Q: What is the starting design, and how does it sit on its target?

The target, an Asp23/Gls24 family envelope stress response protein from Eubacteriales, or possibly one domain of it: MEPKNNKATGSMKISEEVVATIVKSVLSEIEGVHSLATRPVAPSEMLMKNASLKPITIYLSADVAAIDICVNLCFGVKLKSIAEQIQQKVKDTVQDMTGIAVSKVNVFVAGAKPKEQA

The starting minibinder: MSRRRRALAELFRAVEEGKPHARGELPLAAEEEEEEWNVYFHIRYEPEQREEILAFIESVRREFEAEEAAQ

Computed backbone of the complex, before any changes:
Amino acid sequence: MEPKNNKATGSMKISEEVVATIVKSVLSEIEGVHSLATRPVAPSEMLMKNASLKPITIYLSADVAAIDICVNLCFGVKLKSIAEQIQQKVKDTVQDMTGIAVSKVNVFVAGAKPKEQA
Amino acid sequence: MSRRRRALAELFRAVEEGKPHARGELPLAAEEEEEEWNVYFHIRYEPEQREEILAFIESVRREFEAEEAAQ
Repeated sequence: MEPKNNKATGSMKISEEVVATIVKSVLSEIEGVHSLATRPVAPSEMLMKNASLKPITIYLSADVAAIDICVNLCFGVKLKSIAEQIQQKVKDTVQDMTGIAVSKVNVFVAGAKPKEQA
Repeated sequence: MSRRRRALAELFRAVEEGKPHARGELPLAAEEEEEEWNVYFHIRYEPEQREEILAFIESVRREFEAEEAAQ
């Protein structure tokens, strides 16, 4: 069975969903990131615009992506170190896998939780 | 007081006052005026978590105080 190639220009196009999936995979590999979280928004923000409650929001423009990531961190992590890890690994992996340039990765800390180890 | 210290103090105060969530912007990059990769605090917590969240904010404050002292 031949692969589907019903793309508009015959070149590969990467959706926001694909990028978000890559980001989720990267975050799952970073020690110190506890879980994805929804960003708290004021009720007026929910009514006035397309307020995002998604943990990962991708803004694509002209083959450049800006990525917003909302997470809970584990207690005991070094914030600067973990934030830089998230930003660098997300940028590198998205660019490597998709070829899309990443202009910024913003990290929203929604909270902190105890590390769950048995 | 640095921008980071001020932001962390505001977060700590909001949680200490019992507000249902706290917000703050914490610049990590040395070049704060460019398109930069920022960390934002948008913390929502249950009353049971209040002490844990305060401890987390305090640990972050200590991390950055140690960094500033080393410069």

A: Its second strand pairs with the target strand around V107 and V109, while its second helix lies against target F75, K78, L79 and K80. Every structure and outcome here comes from computation, not from measurement.

Q: What does the replacement Y40E do in that binder strand?

A: The mutant comes out behind in the prediction. Y40 rests against target N106 and F108 while its backbone pairs with V107 and V109. With glutamate, the binder has no reliable placement, suggesting that the ring helps support the pairing.

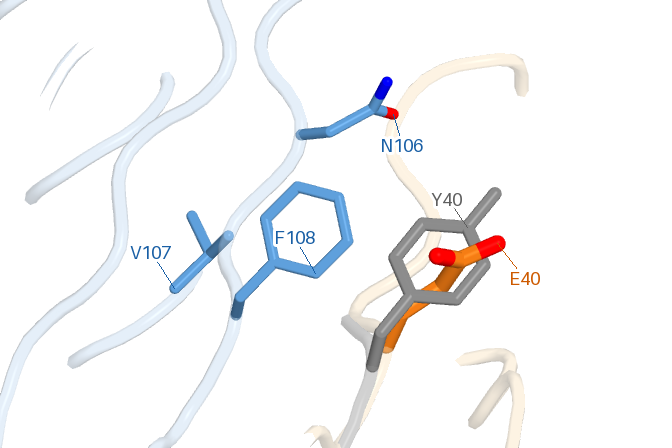
Y40E near target N106, V107 and F108, with the old side chain gray, the new one orange and target residues blue. Only one of the repeated predictions is pictured each time, with dashes for its possible hydrogen bonds; the description keeps to bonds found in a majority of the models.

Q: And E52F, in the second helix?

A: The modelled interface improves. Glutamate touches only target F75, whereas phenylalanine also reaches A112, K113 and P114, probably a good match between a ring and a largely nonpolar patch. Binder A55 now meets F75 too, though binder W37 loses target K91 and S103. This mutant becomes the parent sequence, on which further replacements are made.

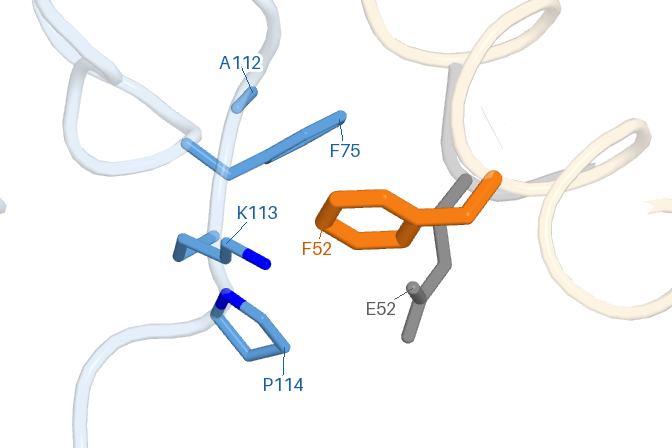
E52F with target F75, A112, K113 and P114.

Q: How about E36D, H42E and F52E together?

A: They come out behind in the prediction. In the binder's loop, D36 loses E36's backbone hydrogen bond to target Q87. On the strand, E42 trades target R39 for P40, and on the helix, E52 keeps only target F75. Losing the ring plausibly matters, but the three effects cannot be separated.

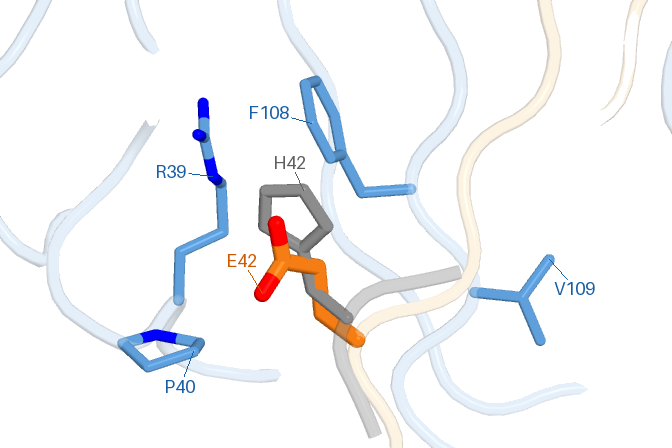
H42E with target R39, P40, F108 and V109.

Q: What happens with E36I alone?

A: The modelled interface deteriorates sharply, and no dependable pose emerges. E36 bonds to target Q87 through its backbone, which isoleucine also has, so the contacts do not explain the loss.

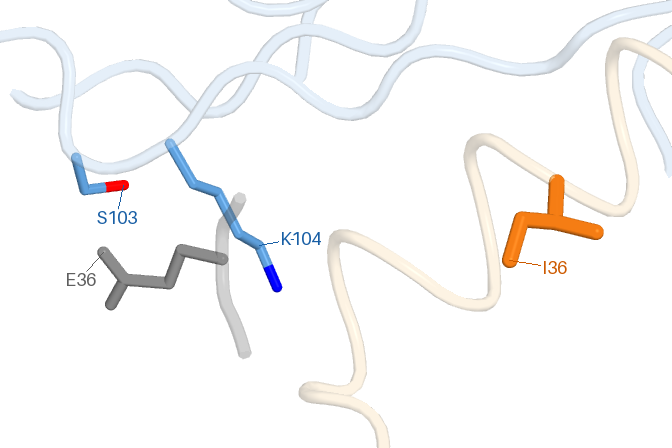
E36I, laid onto the parent sequence's pose, near target S103 and K104.

Q: What about E63V, in the second helix?

A: This mutant falls far behind in the prediction. E63 lies along target K78 and L79 and hydrogen-bonds to the backbone of L79 and K80. Valine's side chain cannot accept such bonds, which may be why the binder's placement becomes uncertain.

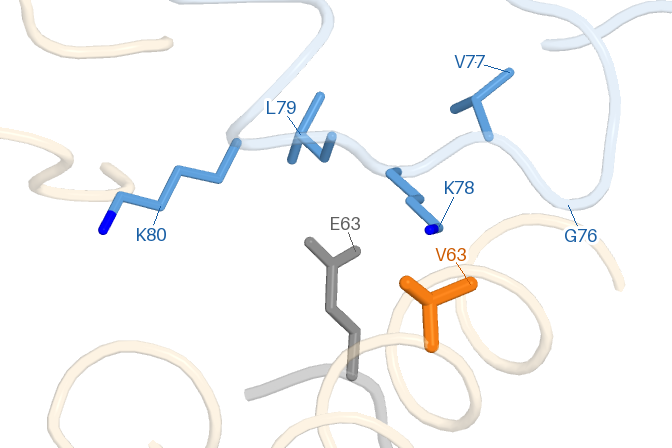
E63V beside the target stretch from G76 to K80.

Q: And F41H, on the pairing strand?

A: The modelled interface deteriorates severely. F41 presses against target L79 and V109, and histidine yields no convincing complex. A smaller, more polar ring probably suits these hydrophobic neighbours poorly.

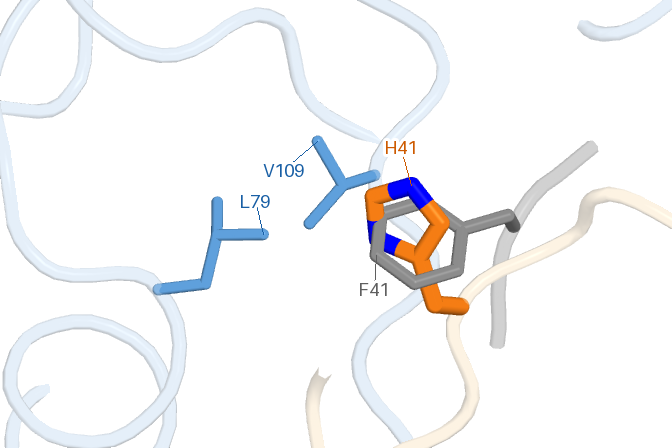
F41H with target L79 and V109.

Q: How does the combination L28E, F41L and F52E fare?

A: It comes out far behind in the prediction, with no settled pose. It puts a charge on a loop residue that grazes target K80 and A83, and removes the rings facing target L79 and F75. No single replacement can take the blame.

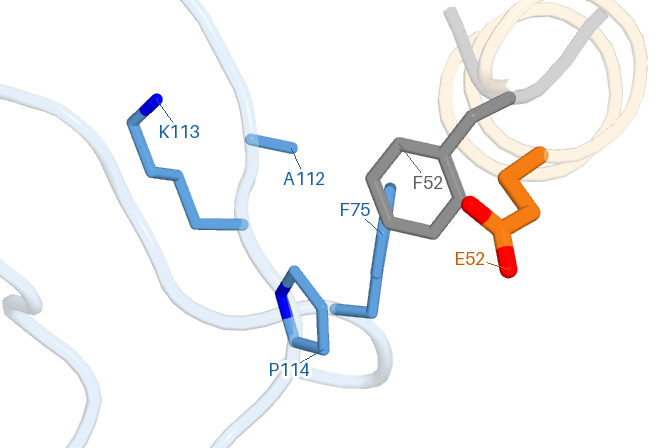
F52E with target F75, A112, K113 and P114.

Q: What does V60Y do in the second helix?

A: The modelled interface deteriorates. Valine touches target L79; tyrosine keeps that contact, adds V77 and K78, and hydrogen-bonds to the V77 backbone. The added contacts do not explain the result, though the ring may be too bulky here.

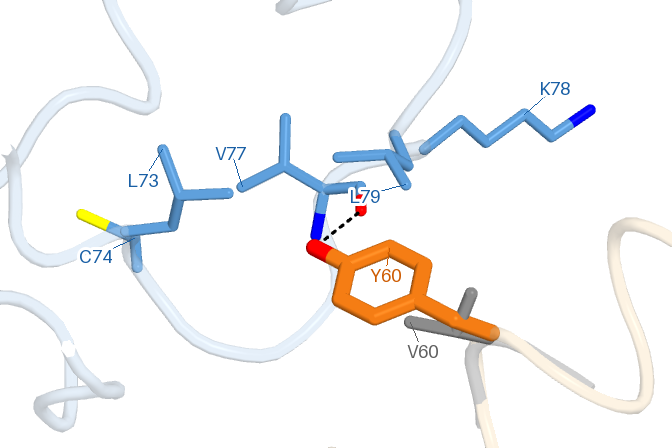
V60Y with target L73, C74, V77, K78 and L79.

Q: And H42S and R44P on the strand, with F52E?

A: That mutant comes out behind in the prediction. S42 keeps its backbone pairing but exchanges target R39 and F108 for P40. P44 loses arginine's contact with target P40, and E52 only brushes target F75 and P114. Proline often disturbs strands, but its share is not isolated.

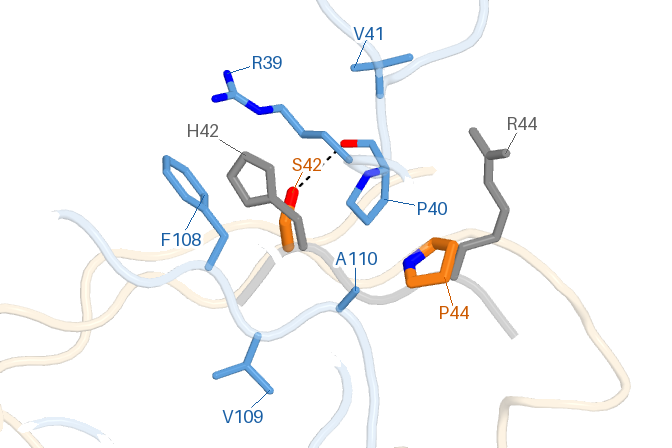
H42S and R44P near target R39, P40, F108 and A110.

Q: What comes of E63M?

A: The modelled interface deteriorates. Methionine lies against target G76, V77 and K78 but lacks glutamate's hydrogen bonds to the L79 and K80 backbone. As with valine, the likely cost is the missing carboxylate.

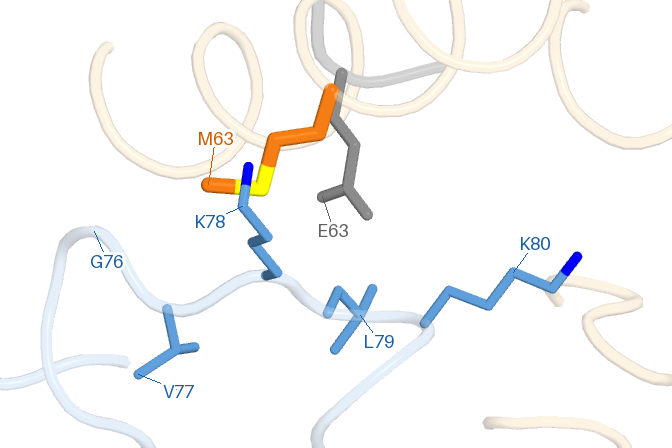
E63M beside target G76 through K80.

Q: How about V39W, on the pairing strand?

A: It lands far behind in the prediction. Binder V39 sits against target L79, and tryptophan leaves no trustworthy pose, perhaps because there is too little room for it.

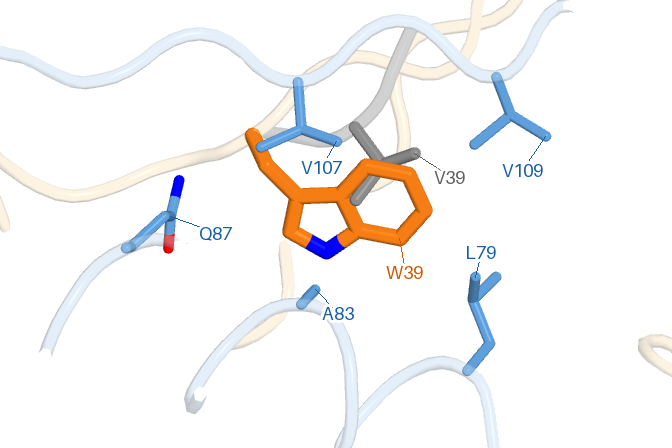
V39W among target L79, A83, Q87, V107 and V109.

Q: What about W37N, H42V and V60I together?

A: The modelled interface improves, making this the parent sequence. N37 hydrogen-bonds to target Q87, where tryptophan simply leans on it. V42 retains histidine's contacts and adds target P40 and A110, while I60 stays on target L79. Valine's preference for strands may help, but the gain belongs to the set.

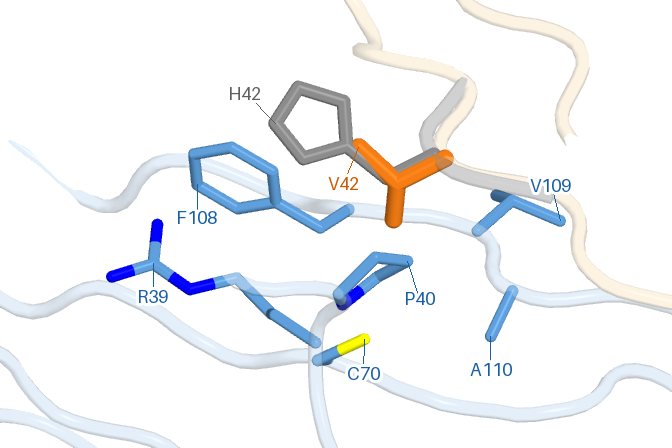
H42V with target R39, P40, F108, V109 and A110.

Q: And E67D, near the end of the second helix?

A: It comes out about level in the prediction, so E67 stays. Both acids form a salt bridge with target K80, and the difference in length seems unimportant.

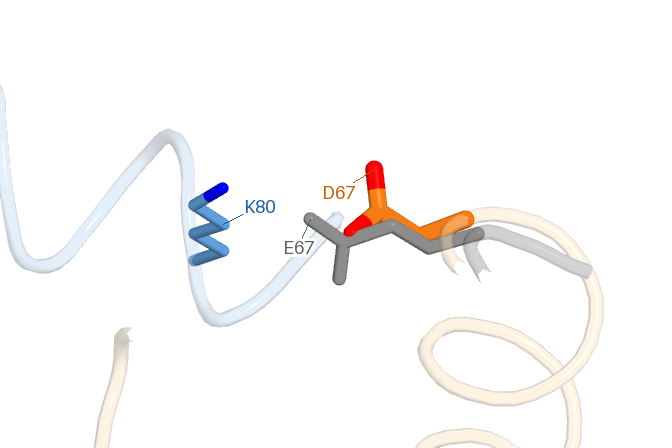
E67D with target K80.

Q: What does N37T do in the loop?

A: The mutant comes out behind in the prediction. The hydrogen bond to target Q87 disappears, and threonine finds no lasting partner. Its hydroxyl probably cannot reach where asparagine's amide does.

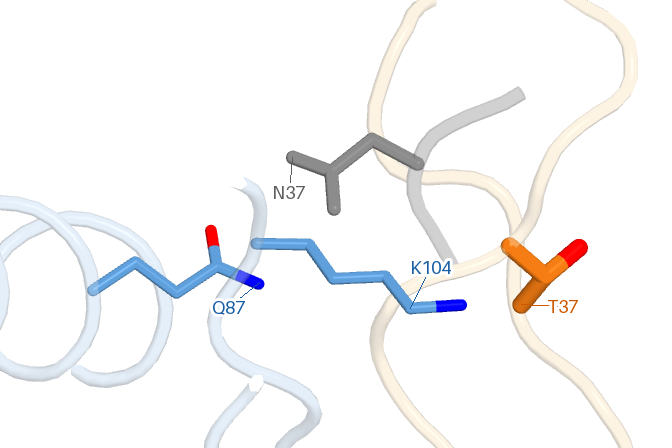
N37T with target Q87 and K104.

Q: And I60T?

A: The modelled interface deteriorates greatly. Threonine still touches target L79, but puts a polar group against it, a likely penalty. Elsewhere, binder V42 loses target A110, binder F52 loses target A112, and the hydrogen bonds around binder N37 rearrange.

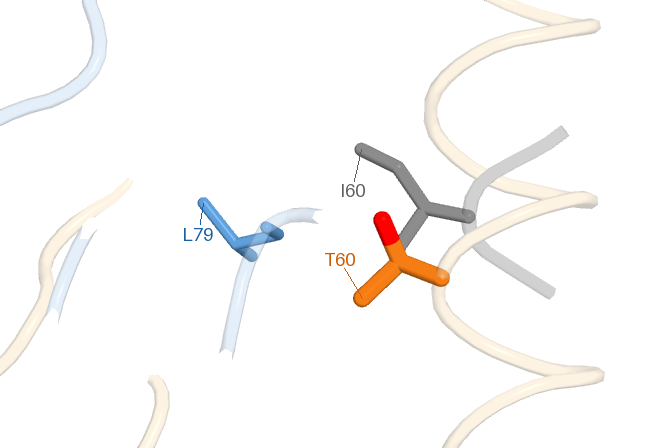
I60T with target L79.

Q: What happens with L26V, in the first strand?

A: It comes out far ahead in the prediction and becomes the parent sequence. Leucine only grazes target L79, and valine has no persistent target contact. However, binder L28 and V39 gain contact with L79, and binder I43 with target G111, while binder F64 and E67 let go of target K80. The effect seems indirect: a smaller side chain may let its neighbours settle closer.

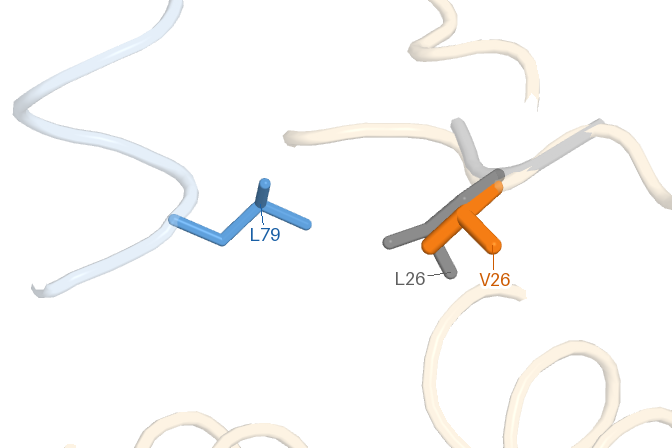
L26V near target L79.

Q: Which design is best overall?

A: The one carrying L26V, W37N, H42V, E52F and V60I. It comes out far ahead of the start in the prediction, with a confidently modelled interface.

Its sequence: MSRRRRALAELFRAVEEGKPHARGEVPLAAEEEEEENNVYFVIRYEPEQREFILAFIESIRREFEAEEAAQ

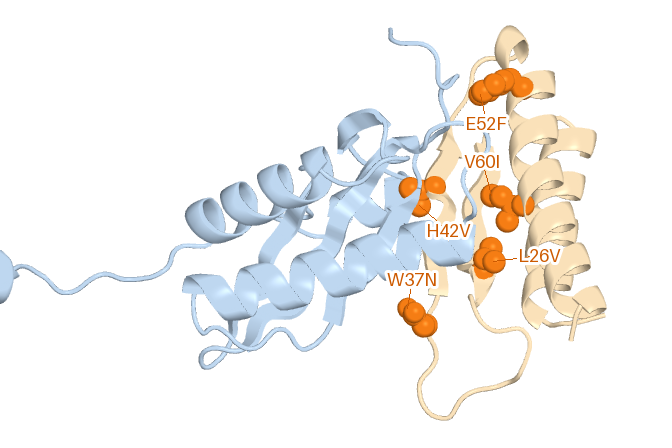
The whole final complex, with the target pale blue, the binder pale orange and side chains that differ from the start as orange spheres.

Q: What does this target want from a binder?

A: The predictions favor a strand paired with target V107 and V109, carrying aromatic Y40 against target F108 and F41 against L79 and V109. Around target L79 they favor hydrophobic side chains of modest size at binder 39 and 60, with a compact V26 nearby. Binder F52 covers the target's F75 patch, and binder E63 and N37 supply hydrogen bonds to the target's L79–K80 backbone and Q87 respectively. Binder V42 fits against target F108, though its benefit is not isolated.

They disfavor large rings at binder 39 or 60, polar replacements at 41 or 60, glutamate at 40 or 52, isoleucine at 36, threonine at 37 and nonpolar replacements at 63. Extra contacts alone do not ensure better predicted binding.